Side-chain requirements of a nanobody against a MarR family regulator

A surface rich in alanine and glycine gives a binder little to grip, because its short side chains offer only shallow packing, interspersed with backbone groups that need polar partners. Such a surface, largely helical and bordered by aliphatic and charged residues, formed the site studied here on a DNA-binding MarR family transcriptional regulator from Acidobacteriaceae. All structures and outcomes below were computed, and none was confirmed by experiment.

The target sequence was: MATAKKQRAAVVATEKLVELAEFRYRLRRFLSFSETASEAVGISAQQYQLLQVVAAVPAGQESSITYIAERMMVRHNSAVELVDRAEKAALVRRVADESDHRRSLVEITGRGAELLSQLVAQHLIEVEAEGPELVRTLQRLISARAATTRKGGER

The starting nanobody (VHH) was: EVQLVESGGGLVQPGGSLRLSCAASGFTISDYFMAWYRQAPGKGRELVAGILPNGKRVYADSVKGRFTISRDNAKNTLYLQMNSLRPEDTAVYYCAAQNLGGPSSSSSGHYWGQGTLVTVSS

Modelled complex:
């Protein structure tokens, strides 16, 4: 039979599994909302992500295809194809890189900025509505280890 | 009680300059995509310049390098500095806030000011 120490460790692992599953479910719900919201305004979730990446380039960095591929966690040729489709949809455009003529930079257009702004506003409303439960789920996962340690010490 | 009040329009000679202002009340302009649109006689309304909440600015190709959008968050006021004006810049200029009202019936809609006329002529 398992000792009391092994039984306690198994309970902690089960509680962490449950909290990890709930956290993943809550995160998946937010991503599903993002897909639905993007489709409702006539673009794909990947096009929305591209607009965010291009518009949010930090100072001192440039929105090259390589940068976009890294931020979106896609292969370089997939980033090229995504930018091509977004340019055809007038969401972004390529501009010459004056400091390195071997590459183009990607700029957001006025149309892209309008759609991005609309989607960001919708996402912020969703975060306000659903974010507290996502935060509580994450906090329970982080605290489960500390609570188990504290309970054992207070015996 | 949202209001957008444009001012600064008028008659100016080619090559001149003009500064448009848009005083906003009832909301914080830095939380929204703020933009200037224009409509020339017989034409559709077009985006001239916009500024995202993070300060990223966008411009129509026809005005890039000549016009500058800016905002003063302390005064809750949007500006459009127009330099090197040309007769084709003649239009009614509108201030707009996108997605004003959040969960309102039109989350994709613009809230418009009444417009200010800019005429560029000799």
């Amino acid at each position: 039979m398992a000792t009391a120490k092994k039984q306690r460790a198994a309970v902690v692992a089960t509680e962490k599994l449950v909290e990890l599953a709930e956290f993943r479910y809550r995160l998946r719900r937010f991503l599903s909302f993002s897909e639905t919201a993007s489709e409702a305004v006539g673009i794909s979730a990947q096009q929305y992500q591209l607009l965010q990446v291009v518009a949010a380039v930090p100072a001192g960095q440039e929105s090259s295809i390589t940068y976009i591929a890294e931020r979106m966690m896609v292969r370089h040729n997939s980033a090229v194809e995504l930018v091509d489709r977004a340019e055809k949809a007038a969401l972004v455009r390529r501009v010459a890189d004056e400091s390195d003529h071997r590459r183009s930079l990607v700029e957001i257009t006025g149309r892209g900025a309008e759609l991005l702004s609309q989607l960001v506003a919708q996402h912020l409303i969703e975060v306000e509505a659903e974010g507290p439960e996502l935060v509580r789920t994450l906090q329970r996962l982080i605290s489960a280890r500390a609570a188990t340690t504290r309970k054992g010490g207070e015996r | 009680e949202v209001q957008l009040v444009e001012s600064g329009g008028g008659l100016v000679q080619p090559g001149g300059s003009l500064r448009l202002s848009c005083a906003a009340s009832g909301f914080t302009i830095s939380d929204y995509f703020m933009a200037w649109y224009r409509q020339a006689p017989g034409k559709g309304r077009e985006l001239v310049a916009g500024i995202l909440p993070n300060g990223k600015r966008v411009y129509a190709d026809s005005v890039k390098g000549r016009f500058t959008i800016s905002r003063d968050n302390a005064k809750n006021t949007l500006y459009l500095q127009m330099n090197s004006l040309r007769p084709e810049d003649t239009a009614v200029y509108y201030c707009a806030a996108q997605n004003l009202g959040g969960p309102s019936s039109s989350s994709s809609g613009h809230y418009w000011g009444q417009g200010t006329l800019v005429t560029v002529s000799s």

Residues were numbered sequentially along each chain, without an antibody scheme. In the starting model, binder F33 in CDR1 lay against target A113, E114 and S117, while binder L47 and V58 covered target G110. Binder Y37 hydrogen-bonded to target E114, and binder N54, Q98 and N99 to the backbone of target A55, E114 and S117, respectively. The binder's D61 and K64 formed salt bridges with target R93 and E107. A script chose the edits and applied them to the best design so far, termed the baseline.

Trial 1. The edit K56->R replaced a CDR2 lysine that only grazed target V54, A55 and I108. This binder was predicted to bind far more weakly than the baseline. It could not be placed confidently on the target, so no new contacts could be read. Since the charge was conserved, the bulkier guanidinium group may have been the difficulty.

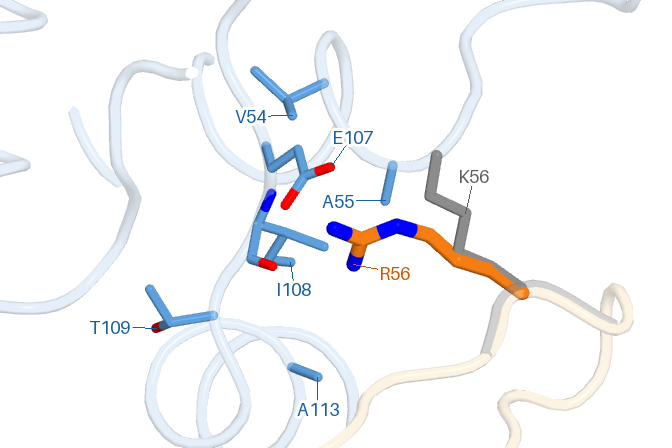
K56->R overlaid on the earlier pose near target V54, A55 and I108, with the old side chain gray, the new one orange and target residues blue. Each close-up shows one of several predicted models, with close polar atoms joined by dashes; the description keeps to bonds found in a majority of the models.

Trial 2. K56->F exchanged the same lysine, at the edge of target V54, A55 and I108, for an aromatic ring. Per the model, this probably impaired recognition severely, and no reliable pose emerged. Taken with arginine, the result suggested that a large, flat group suited this position poorly, whether charged or neutral.

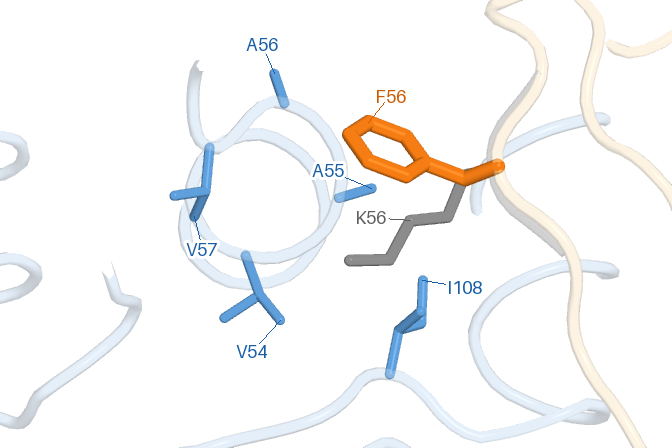
K56->F overlaid on the earlier pose near target V54, A55, V57 and I108.

Trial 3. L100->M/S108->G altered two CDR3 residues, neither in steady contact with the target. According to the prediction, the pair made the binder better at holding the target, and it entered the baseline. M100 now rested on target S117 and V120, while binder G108 remained free. Binder Y37 gained packing against target E114 and binder K56 against target A55, although N99 lost its packing on target A121. Flexible methionine plausibly reached the helix where branched leucine could not, but the glycine may also have reshaped the loop, and neither edit was tested alone.

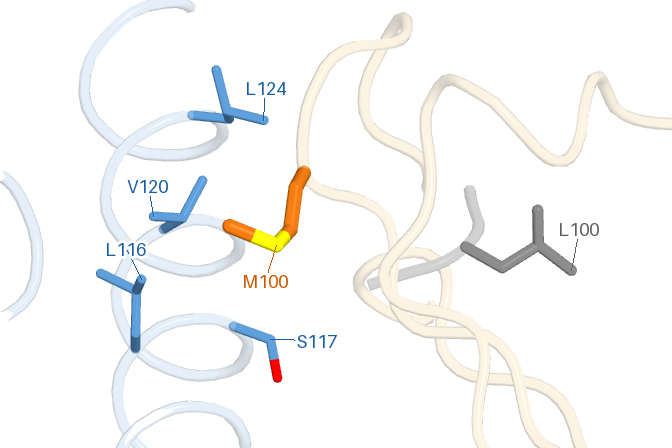
L100->M, with the old binder overlaid on the new pose, beside target L116, S117, V120 and L124.

Trial 4. F33->E/S104->G replaced the ring lying on target A113, E114 and S117, along with a CDR3 serine that had no stable contact. With these edits, the design likely ranked far below the baseline as a binder, and its modelled placement was uncertain. Glutamate would remove a broad nonpolar face and bring negative charge close to target E114, though the glycine could have contributed.

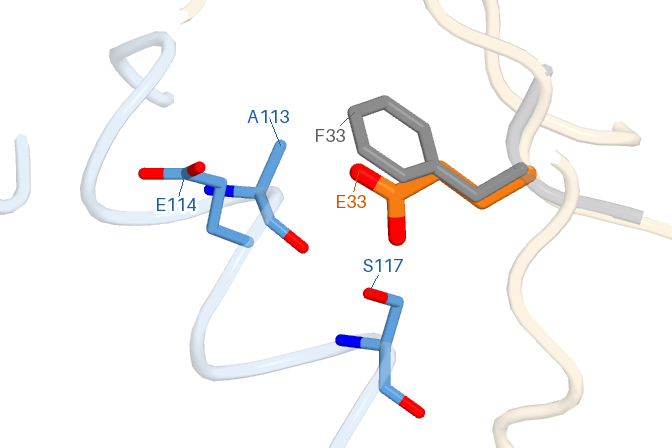
F33->E overlaid on the earlier pose beside target A113, E114 and S117.

Trial 5. N99->F enlarged a CDR3 residue that by then only brushed target S117 and A121. In the calculation, the edit appeared to compromise binding. F99 scarcely reached target A121, and binder M100 left target S117 and V120 for L124. Binder Q98 gained packing on target Q118, but binder K56 lost its own on target A55. The ring seemed to displace its neighbours while adding little itself.

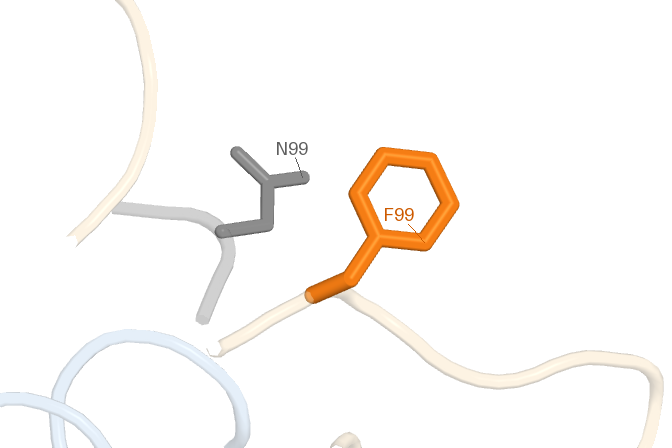
N99->F, with no target residue near enough to be drawn.

Trial 6. F33->K/L52->M changed the ring over target A113, E114 and S117 and a CDR2 leucine in marginal contact with target A55 and A113. This binder was expected to bind much more weakly than the baseline, and no trustworthy complex was obtained. A positive charge near target E114 might have seemed complementary, but any such benefit apparently failed to offset the loss of the ring, the change at binder position 52, or both.

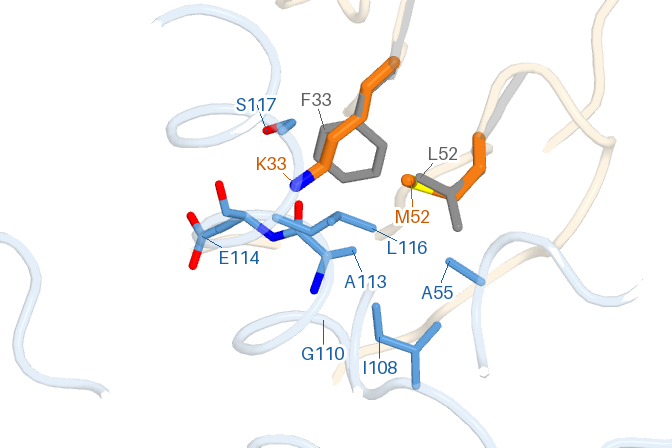
F33->K/L52->M overlaid on the earlier pose near target A55, I108, A113, E114 and S117.

Trial 7. K56->Q put a neutral amide in place of the lysine, which now leaned on target A55. Per the model, the edit probably enhanced recognition, and it was carried forward. Q56 kept that packing and added a hydrogen bond to the backbone of target A55. A slim, uncharged polar side chain seemed to match this exposed backbone better than lysine, arginine or phenylalanine had.

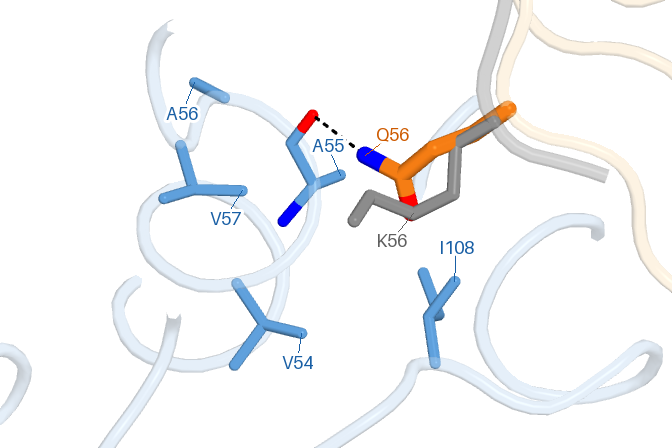
K56->Q beside target V54, A55, A56, V57 and I108.

Trial 8. F33->Y added a hydroxyl to the ring that covered target A113, E114 and S117. According to the prediction, this made the binder worse at holding the target. Y33 still lay on target A113 and S117 but no longer on E114. The hydroxyl may have shifted the ring or been costly to shield from water, which suggested that aromatic character alone was insufficient.

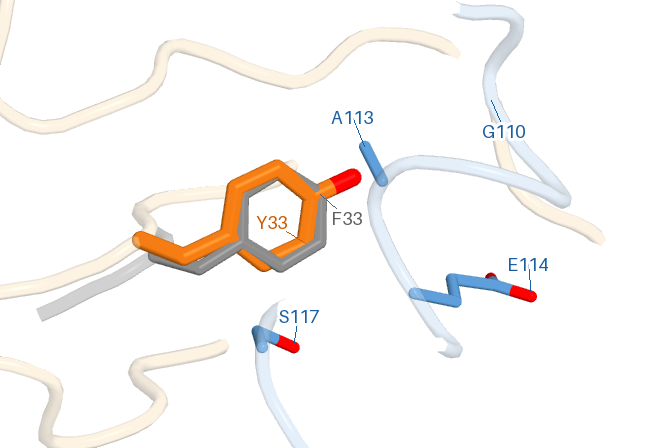
F33->Y beside target G110, A113, E114 and S117.

Trial 9. F33->V/S104->G shortened the side chain on target A113, E114 and S117 and removed a serine that now skimmed target I125 and E128. With both edits, the modelled binder likely ranked well beneath the baseline, by a large margin and without a dependable pose. Valine was perhaps too short to span the helix face, although the glycine again prevented a clean attribution.

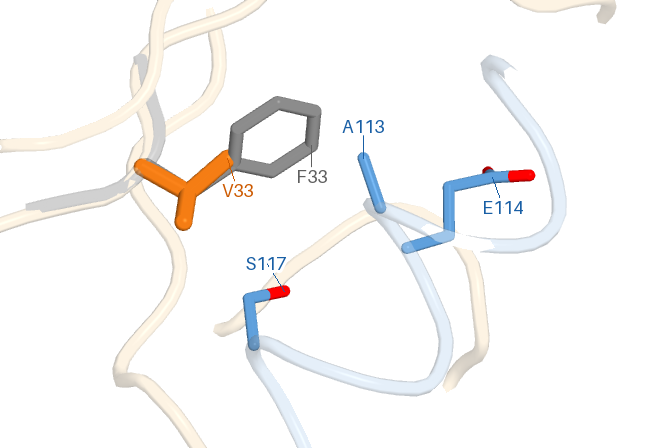
F33->V overlaid on the earlier pose beside target A113, E114 and S117.

Trial 10. L52->F enlarged the leucine that lightly touched target A55, I108 and A113. As computed, the edit appeared to compromise binding greatly. F52 pressed against those residues and target L116, and binder N54 gained a hydrogen bond to the backbone of target V57. However, binder F33, Y37 and V58 lost packing on target A113, E114 and G110, respectively. The ring probably gained its contacts by propping its neighbours away from the helix.

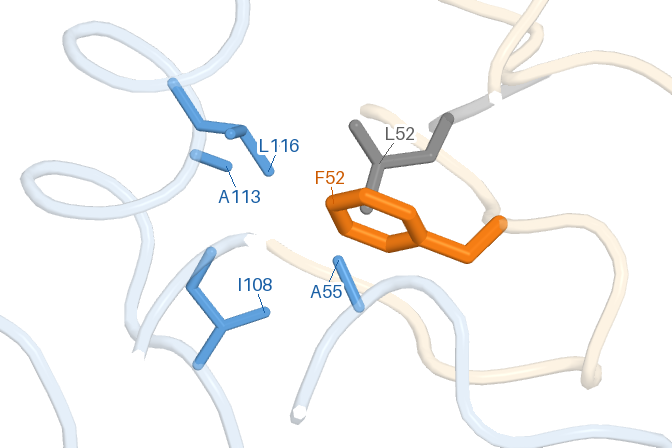
L52->F among target A55, I108, A113 and L116.

Trial 11. N54->D converted the CDR2 amide that hydrogen-bonded to the backbone of target A55 into a carboxylate. This binder was predicted to bind far more weakly than the baseline, and its position on the target was unresolved. Aspartate has nearly the same shape but lacks a side-chain donor, so a bond to a backbone carbonyl may have given way to repulsion.

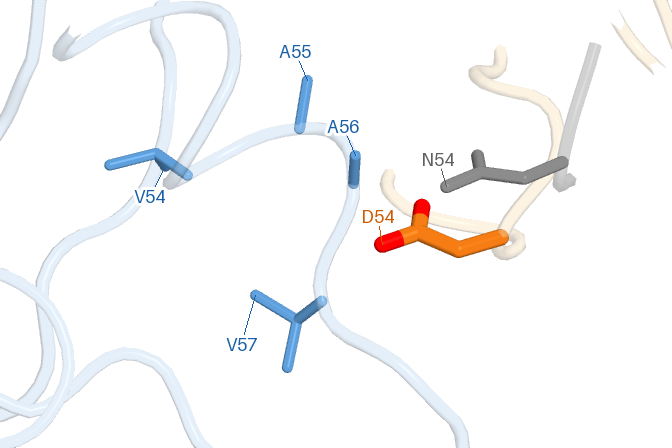
N54->D beside target V54, A55, A56 and V57.

Trial 12. N99->L made an aliphatic residue of the asparagine at the fringe of target S117 and A121. Per the model, this probably impaired recognition severely. L99 hardly met target A121, binder M100 traded target S117 for L124, and binder Q56 lost its backbone hydrogen bond. Both hydrophobic replacements had thus redirected M100, suggesting that asparagine helped to set the shape of the loop.

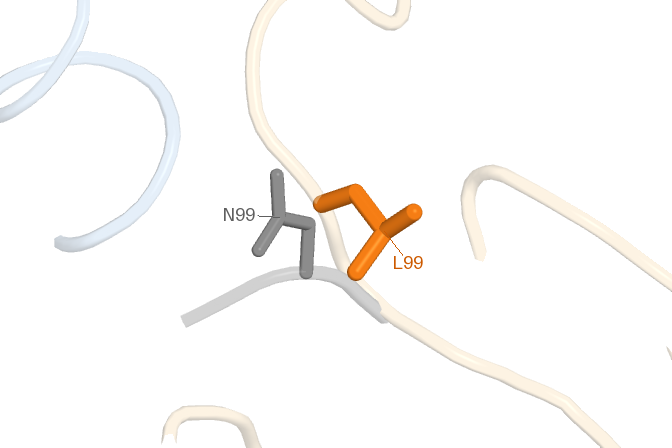
N99->L, with no target residue within drawing distance.

Trial 13. H110->M changed a CDR3 histidine that had no persistent target contact. According to the prediction, the edit made the binder better at holding the target, and it joined the baseline. M110 made no steady contact either, but binder Q98 gained packing on target A121 and binder S104 on target I125, while binder L47 lost packing on target E114. The benefit was presumably indirect, through the conformation of CDR3.

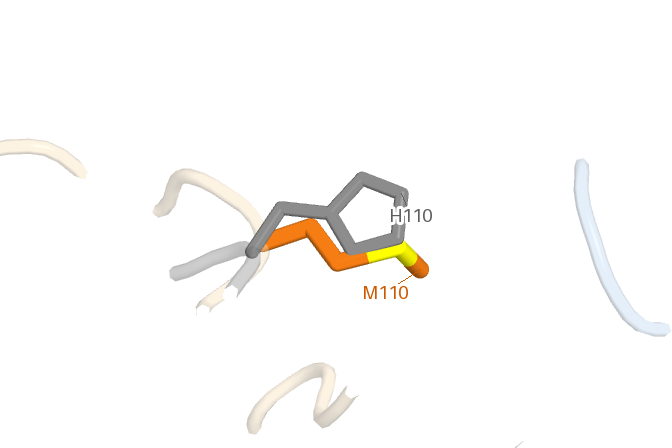
H110->M, with no target residue close enough to appear.

Trial 14. F33->L/V58->L replaced the ring on target A113 and S117 and a CDR2 valine seated against target I108, T109, G110 and A113. With these edits, the design likely ranked far below the baseline in predicted binding, and no credible pose was found. Leucine may have lacked the flat face suited to binder position 33 or been too long at position 58; the trial could not separate these possibilities.

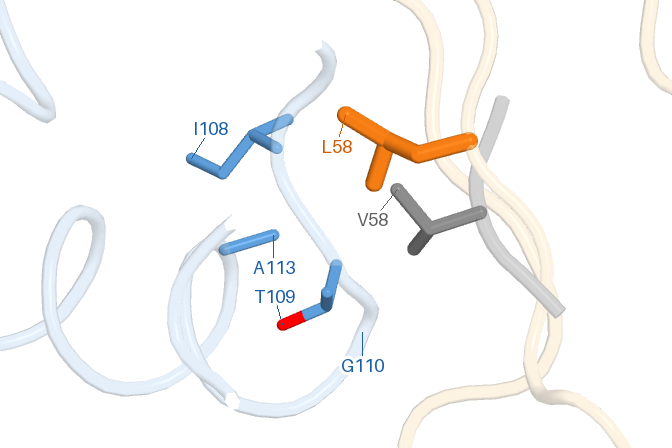
V58->L beside target I108, T109, G110 and A113.

Trial 15. L52->V/G108->K altered the leucine loosely adjoining target A55, I108 and A113 and the glycine that just reached target A121 and I125. In the calculation, the pair appeared to compromise binding heavily. Binder V52 merely grazed target A55, as binder K108 did target I125. Binder Y37 lost its hydrogen bond to target E114, and binder Q56 switched its backbone partner from target A55 to V54. Despite some gains, including a bond from binder N54 to the backbone of target V57, the interface seemed to have shifted unfavourably, and either edit could have been responsible.

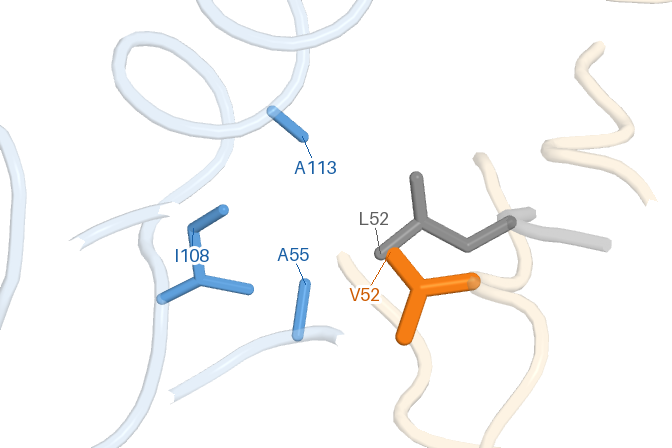
L52->V near target A55, I108 and A113.

Trial 16. Q56->K/G102->S restored lysine in place of the glutamine bonded to the backbone of target A55, and changed a CDR3 glycine without steady contacts. This binder was computed to bind much more weakly than the baseline. K56 made only glancing contact around target A55. Binder S104 lost its packing on target I125 and its hydrogen bond to target E128, against which binder P103 now lay. The result agreed with trial 7, although the serine may have added to the loss by restricting the loop.

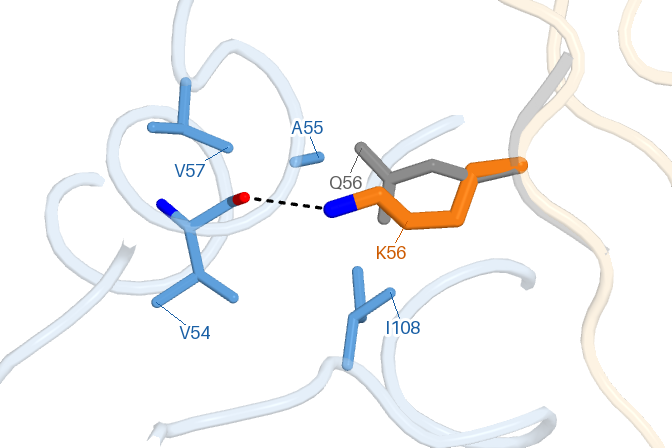
Q56->K beside target V54, A55, V57 and I108.

Trial 17. L52->M, now made alone, replaced the leucine in faint contact with target A55, I108 and A113. Per the model, it probably impaired recognition to a large degree. M52 settled against target I108 and A113, but binder Y37 and Q98 lost packing on target E114 and Q118, and binder Q56 lost its backbone bond. As with phenylalanine, closer contact here seemed to come at the expense of the surrounding interface.

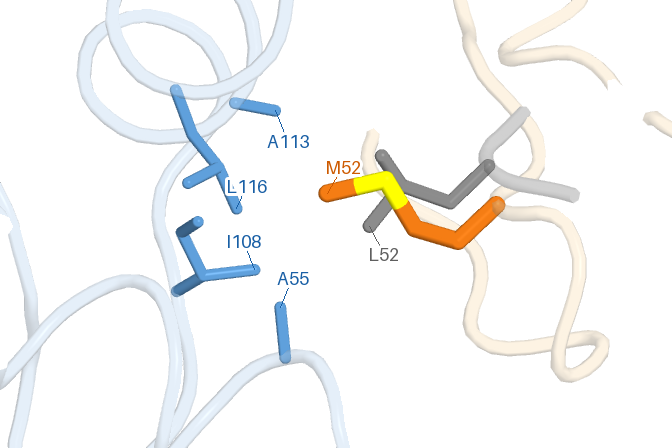
L52->M among target A55, I108, A113 and L116.

The best design was that of trial 13, which carried K56->Q/L100->M/S108->G/H110->M. It was predicted to bind far better than the starting nanobody, and its interface was modelled with confidence.

Its sequence was: EVQLVESGGGLVQPGGSLRLSCAASGFTISDYFMAWYRQAPGKGRELVAGILPNGQRVYADSVKGRFTISRDNAKNTLYLQMNSLRPEDTAVYYCAAQNMGGPSSSSGGMYWGQGTLVTVSS

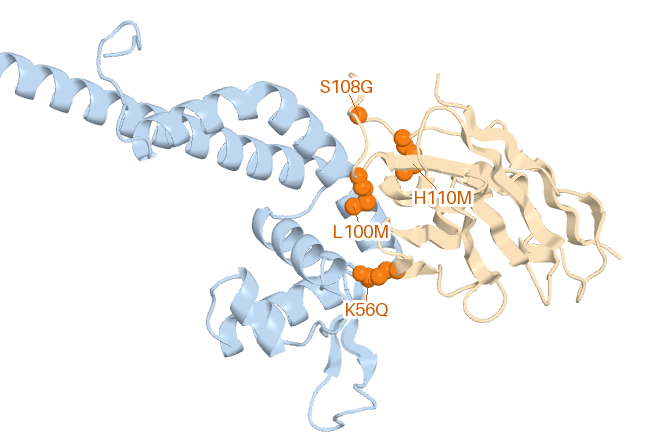
The whole final complex, with the target pale blue, the binder pale orange and the side chains that differ from the start shown as orange spheres.

Overall, the predictions favoured close nonpolar packing along the target helix, combined with neutral hydrogen-bonding groups. In the binder, F33 covered target A113 and S117, V58 and L47 met the region around target G110, and Y37 bonded to target E114. The amides of binder N54 and Q56 engaged the backbone of target A55. In CDR3, M100 lay on target L116, S117 and V120, binder Q98 on target S117, Q118 and A121, and binder S104 on target I125, with a hydrogen bond to target E128. The binder's M100 and G108 were supported only as a pair, and its M110 seemed to act indirectly.

The predictions disfavoured a carboxylate at binder position 54, cationic or aromatic side chains at 56, and hydrophobic ones at 99. Every design lacking F33 ranked lower, though only tyrosine was tested alone, and so did every design lacking L52, even when the replacement touched more of the target. At binder positions 52 and 99, the favoured choice was to keep the lightly engaged leucine and asparagine, which apparently let their neighbours lie close to this shallow surface.